# Designing a minibinder against a Bacteroidota CIA30 domain protein

The binder covers a patch of strands edged by loops and a short helix. Methionines and aromatic rings give this surface a hydrophobic character, with several arginines among them. It belongs to the target, an NADH:ubiquinone oxidoreductase intermediate-associated protein 30 (CIA30) domain-containing protein from Bacteroidota. All structures and binding changes described here are computed, not measured.

Target sequence: MTIPVFLLAFLFPQATPPLSYDFGAAAGSDWRVIVDGVMGGLSSGKVELLDNSMVFTGSISLDNNGGFSSLRAPFGKYDLTQSRSVELRYRSTGGEFTFMMEKDRRFWIPYFALSLPDTGAEWVTLQVDLDTFDIRRLGEKTGATMEAKDLDDIIRIGFMKLDKKEGPFMLEVDYLTFME

Starting binder, a helical design of 73 residues: GTEELRKELEEVAKEFKKAGRPKLAEASLEYFDQLEDENIKRQFVNEIKKMIGKSKKKLQLFLMSMVLFGLNN

Each candidate is made from the working design, the best so far, and compared with it.

## Glutamine 34 to glutamate, leucine 68 to valine

Modeling suggests that, with glutamine 34 to glutamate and leucine 68 to valine, the binder retains its affinity. Its Glu34 turns a hydrogen bond with target Arg105 into a salt bridge, while Val68 keeps the leucine's contacts with target Phe68, Met160 and Arg72. Neither mutation is carried forward.

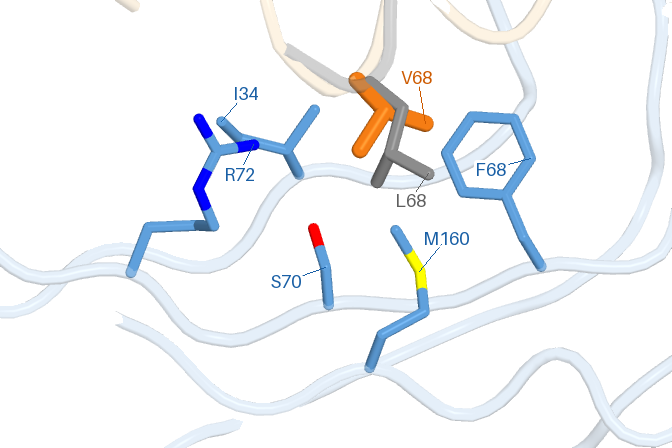
Leucine 68 to valine near target Phe68, Arg72 and Met160, with the old side chain gray, the new one orange and target residues blue. Each close-up shows one of several predicted models, with close polar atoms joined by dashes; some don't hold up in repeat predictions, and the text doesn't count them.

## Phenylalanine 62 to arginine

For phenylalanine 62 to arginine, the predicted verdict is strongly detrimental. The binder's ring in helix 4 lies against target Phe107. Arginine gives this up and sits by target Leu138 and Arg137, probably adding charge repulsion to the loss of aromatic packing.

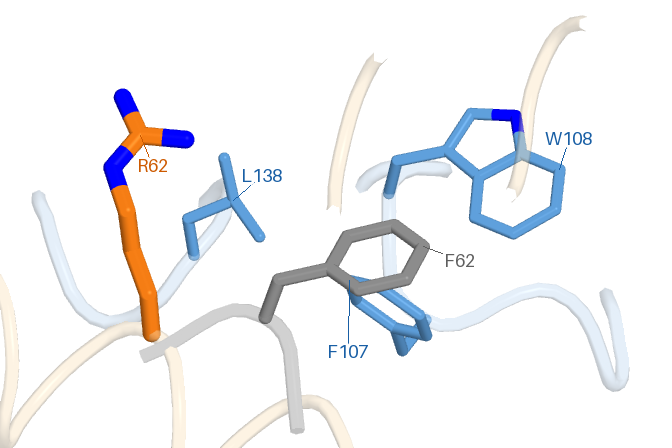
Phenylalanine 62 to arginine, with target Phe107, Trp108 and Leu138.

## Phenylalanine 44 to arginine

Phenylalanine 44 to arginine likely makes the binder much looser than the working design. The original ring in helix 3 touches target Phe107 and Trp108, and the mutant cannot be placed reliably on the target. A positive charge is presumably a poor partner for this aromatic, arginine-flanked loop.

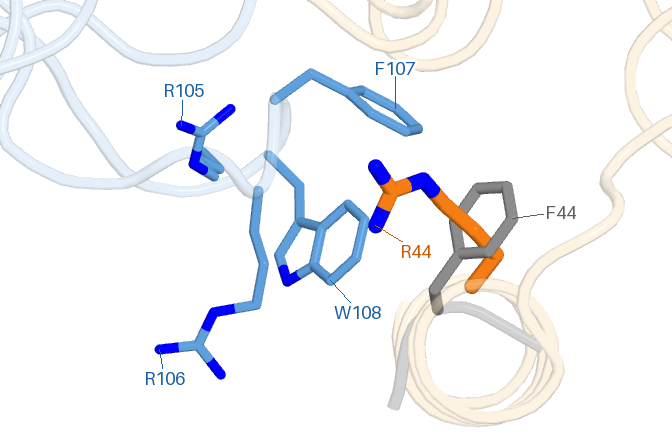
Phenylalanine 44 to arginine, with target Arg106, Phe107 and Trp108.

## Glutamine 60 to glutamate, asparagine 73 to leucine

With glutamine 60 to glutamate and asparagine 73 to leucine, predicted binding is enhanced. Binder residue 60 stays against target Asn65. At the binder's tip, residue 73 leaves target Arg32, Ile34 and a hydrogen bond with Arg156 to rest on Val38. That hydrophobic pairing may help, though neither mutation is tested alone. Both enter the working design.

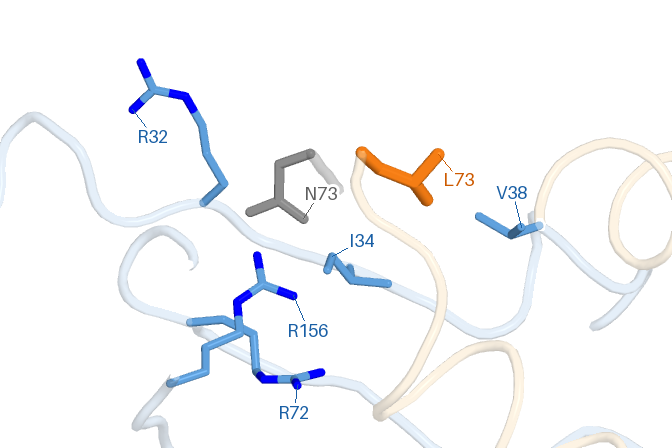
Asparagine 73 to leucine, with target Arg32, Ile34, Val38 and Arg156.

## Methionine 66 to isoleucine

Methionine 66 to isoleucine presumably makes the binder inferior to the working design. Both side chains touch target Phe107, but elsewhere binder Arg21 loses a hydrogen bond to target Asn65. A branched residue may fit this helix 4 site less easily than flexible methionine.

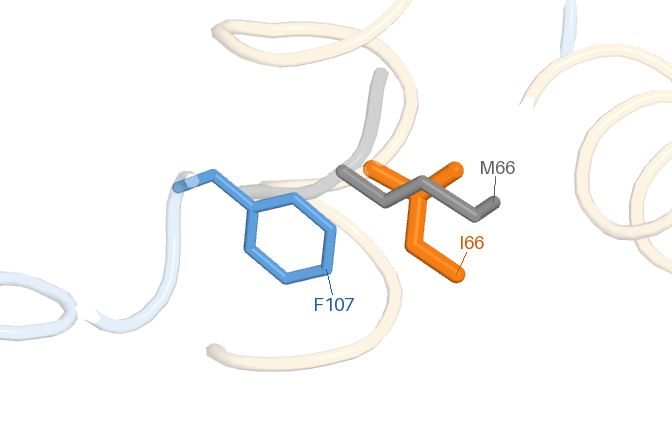
Methionine 66 to isoleucine beside target Phe107.

## Leucine 24 to isoleucine, methionine 66 to glutamate

For leucine 24 to isoleucine with methionine 66 to glutamate, computed binding strength shrinks sharply. Binder residue 24 stays on target Met39, but the binder shifts. Its Glu66 leaves target Phe107 for Met100, Met160 and a salt bridge with Arg72, and its Phe62 also loses Phe107. The new charge pair apparently cannot compensate for the disturbed packing.

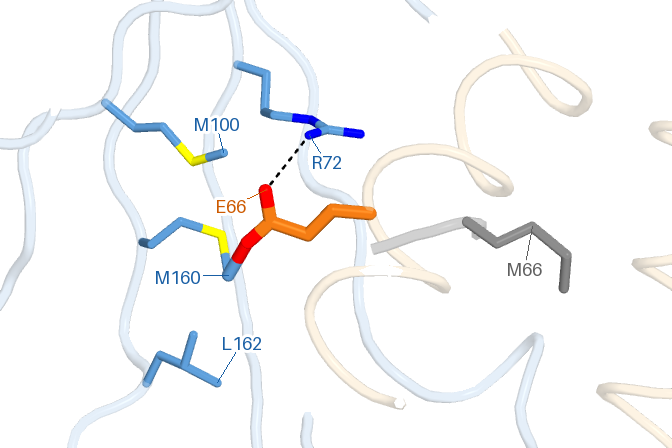
Methionine 66 to glutamate, with the old binder laid onto the new pose, near target Arg72, Met100 and Met160.

## Tyrosine 31 to glutamate, phenylalanine 69 to valine

Modeling suggests that tyrosine 31 to glutamate with phenylalanine 69 to valine costs the binder much of its affinity. Its Tyr31 in helix 2 contacts target Phe107 and Trp108 and hydrogen-bonds to the Arg105 backbone, whereas glutamate only grazes Phe107. Binder Val69 no longer reaches target Met100, Tyr111 or Met160. Either loss could be responsible.

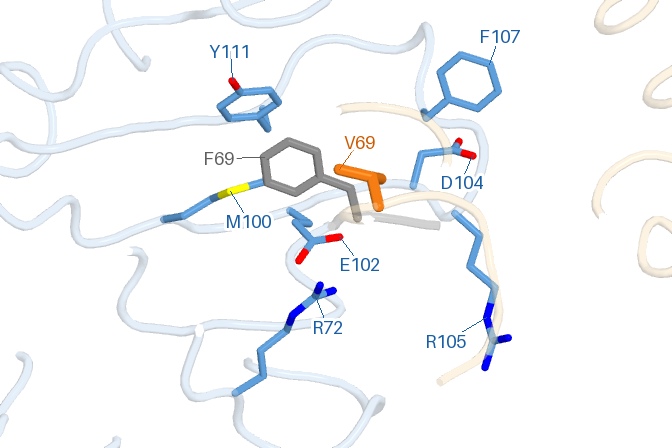
Phenylalanine 69 to valine, with target Met100, Glu102, Phe107 and Tyr111.

## Glutamine 43 to glutamate

For glutamine 43 to glutamate, the predicted verdict is beneficial. This helix 3 residue stays against target Trp108 and adds a salt bridge with Arg106. Glutamate has nearly the same shape as glutamine, so the gain probably comes from its charge. The mutation joins the working design.

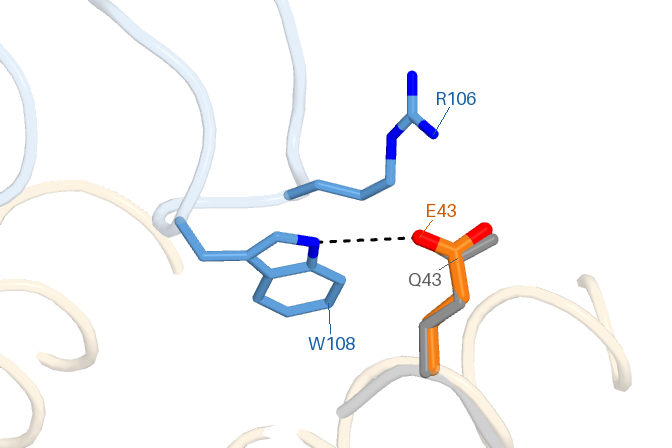
Glutamine 43 to glutamate, with target Arg106 and Trp108.

## Glutamate 43 to proline, leucine 68 to glutamate

Glutamate 43 to proline with leucine 68 to glutamate likely loosens binding. Proline drops the salt bridge to target Arg106, hardly reaches Trp108 and may strain helix 3. Binder Glu68 puts a charge against the hydrophobic target residues Phe68 and Leu162 and loses a backbone hydrogen bond to Arg156. Both mutations plausibly contribute.

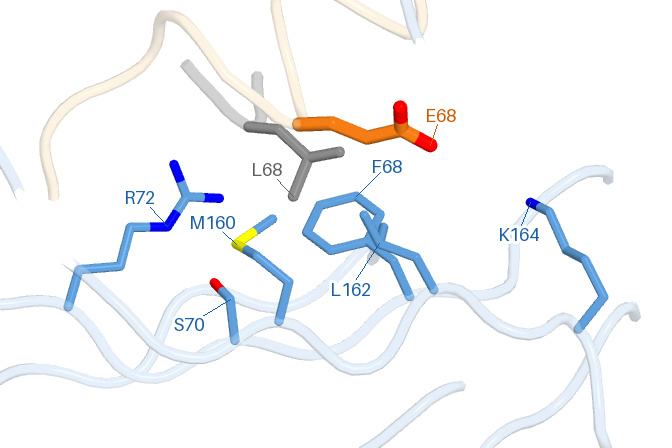
Leucine 68 to glutamate, with target Phe68, Arg72 and Leu162.

## Methionine 66 to tyrosine

With methionine 66 to tyrosine, predicted binding is greatly diminished. The ring still meets target Phe107, but binder Ser65 loses that contact and binder Leu68 loses its backbone bond to target Arg156. Despite new salt bridges elsewhere, the bulkier residue seems to unsettle helix 4.

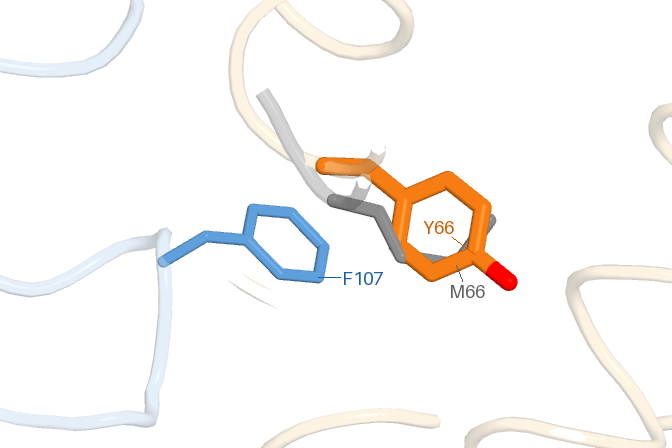
Methionine 66 to tyrosine beside target Phe107.

## Leucine 68 to phenylalanine

Leucine 68 to phenylalanine presumably leaves the binder inferior to the working design. The ring keeps target Phe68 and Leu162 and adds Met160, yet the backbone bond to Arg156 disappears and binder Leu73 leaves target Ile34. Since valine appears tolerated here, a compact aliphatic side chain may fit best.

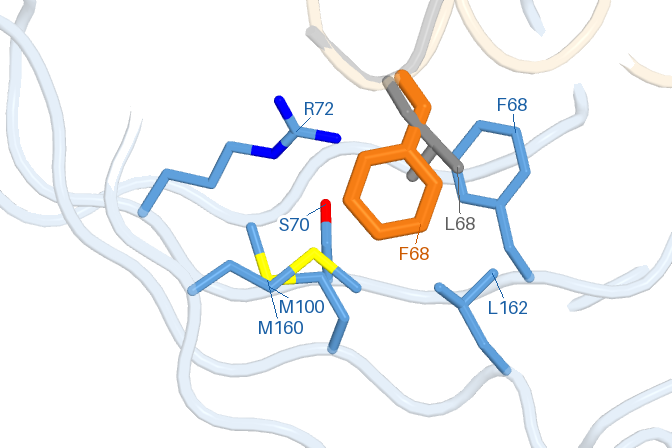
Leucine 68 to phenylalanine, with target Phe68, Met160 and Leu162.

## Valine 67 to leucine

For valine 67 to leucine, computed binding strength falls steeply. Both residues touch target Val38, Met39 and Phe68, but the binder loses contacts elsewhere with target Met39, Asn65 and Arg156. One extra carbon may overfill a snug site, although the contacts alone do not explain so large an effect.

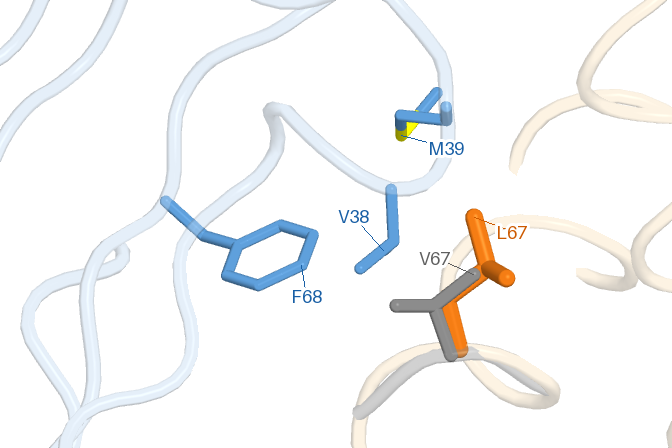
Valine 67 to leucine, with target Val38, Met39 and Phe68.

## Methionine 64 to histidine, phenylalanine 69 to leucine

Modeling suggests that, with methionine 64 to histidine and phenylalanine 69 to leucine, the binder gains affinity. Its His64 keeps target Phe68, adds Met39 and Gly66, and hydrogen-bonds to the Asn65 backbone. Its Leu69 keeps target Met100, Glu102 and Tyr111, adding Phe107 and a backbone bond to Arg156. Either could supply the gain, and both enter the working design.

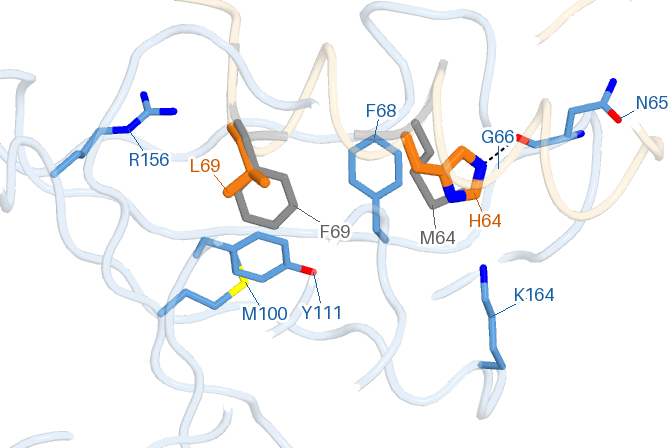
Methionine 64 to histidine and phenylalanine 69 to leucine, with target Asn65, Phe68, Met100, Tyr111 and Arg156.

## Alanine 27 to aspartate, leucine 69 to histidine

For alanine 27 to aspartate with leucine 69 to histidine, the predicted verdict is strongly detrimental. Binder residue 27 only skims target Val38 in either form, but now brings a charge near it and Met39. Binder His69 hydrogen-bonds to target Glu102 while losing Tyr111 and Arg156. Both mutations put polar groups by hydrophobic surface, which may explain the drop.

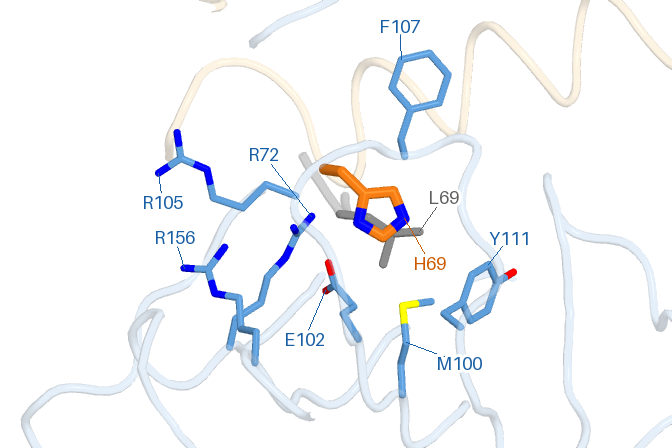
Leucine 69 to histidine, with target Met100, Glu102, Tyr111 and Arg156.

## Serine 65 to isoleucine

Serine 65 to isoleucine likely makes the binder looser. The larger side chain keeps target Phe107 and reaches Leu138, but binder residues 60, 61 and 64 lose contacts with target Asn65, Glu140 and Met39, respectively. The added bulk may nudge helix 4 out of place.

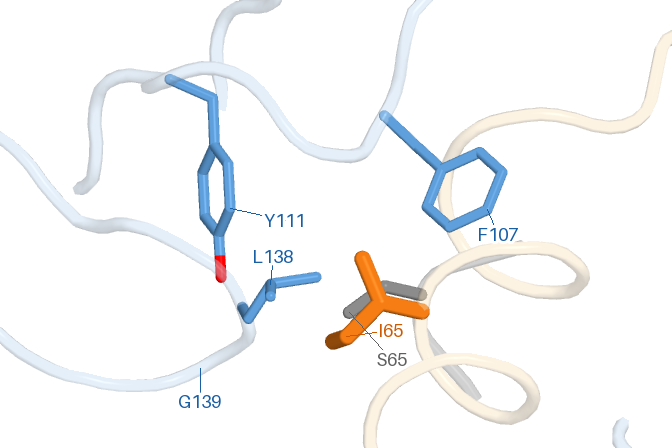
Serine 65 to isoleucine, with target Phe107 and Leu138.

## Phenylalanine 44 to lysine, leucine 61 to histidine

With phenylalanine 44 to lysine and leucine 61 to histidine, predicted binding is greatly diminished. The original residues contact target Phe107 and Trp108, and Glu140, respectively, while the mutant has no dependable bound position. The earlier arginine result points to binder position 44, though His61 may contribute.

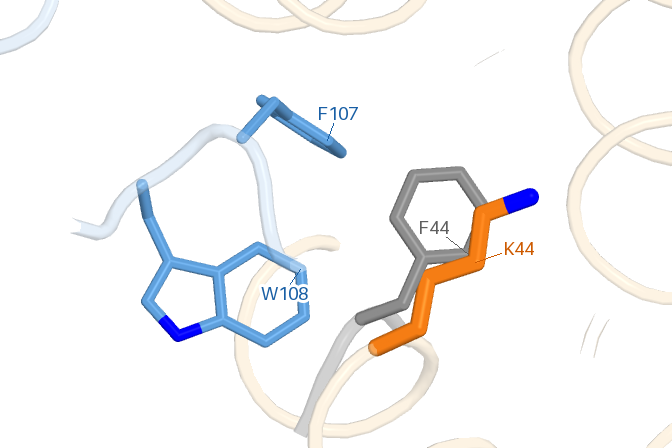
Phenylalanine 44 to lysine, with target Phe107 and Trp108.

## Asparagine 72 to methionine, leucine 73 to methionine

Asparagine 72 to methionine with leucine 73 to methionine presumably makes the binder far inferior to the working design. In its tail, Met72 keeps target Phe75 and adds Arg105, but Met73 leaves target Val38 and only brushes Ile34. Binder Val67 also loses a backbone bond to target Arg72, suggesting that the disturbance spreads into helix 4.

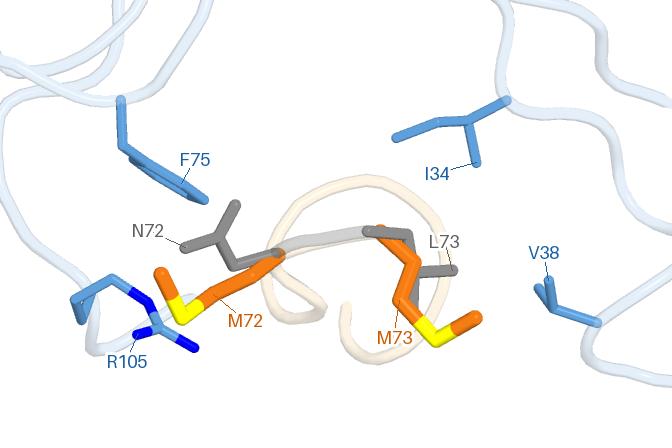
Asparagine 72 and leucine 73 to methionine, with target Ile34, Val38, Phe75 and Arg105.

## Glutamate 43 to methionine, leucine 63 to alanine

For glutamate 43 to methionine with leucine 63 to alanine, computed binding strength shrinks. Binder Met43 still lies on target Trp108 but loses the hydrogen bond to it and the salt bridge with Arg106. Binder Ala63 settles against target Met39, which leucine scarcely reaches. The missing polar bonds are the likelier cause, though the two mutations are not separated.

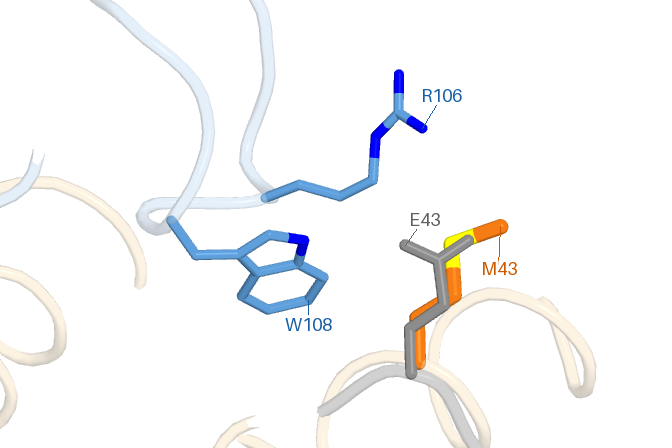
Glutamate 43 to methionine, with target Arg106 and Trp108.

## The final design and the target's preferences

The best design overall carries five mutations: glutamine 43 to glutamate, glutamine 60 to glutamate, methionine 64 to histidine, phenylalanine 69 to leucine and asparagine 73 to leucine. It is predicted to bind far better than the starting binder, with a confidently modeled interface.

Final sequence: GTEELRKELEEVAKEFKKAGRPKLAEASLEYFDQLEDENIKREFVNEIKKMIGKSKKKLELFLHSMVLLGLNL

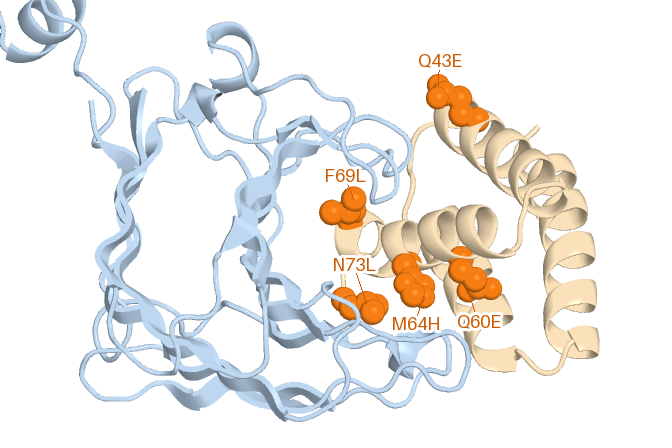
The final complex, with the target pale blue, the binder pale orange and side chains that differ from the start as orange spheres.

The predictions favor aromatic cover for the target's Phe107 and Trp108, supplied by binder Phe44, Phe62 and probably Tyr31. Beside it, a glutamate at binder position 43 pairs with target Arg106.

Along helix 4, they favor a close fit over extra bulk: small Ser65 and flexible Met66 against target Phe107, Val67 against target Val38, Met39 and Phe68, and a compact aliphatic residue at 68. Backbone hydrogen bonds hold this stretch to target Arg72 and Arg156. Binder His64 by target Asn65, Leu69 by target Met100 and Tyr111, and Leu73 on target Ile34 and Val38 are also favored, although each is supported only by paired mutations.

The predictions argue against positive charges at binder positions 44 and 62, larger side chains at 65 through 68, and charged or polar replacements for the hydrophobic residues at 66, 68 and 69.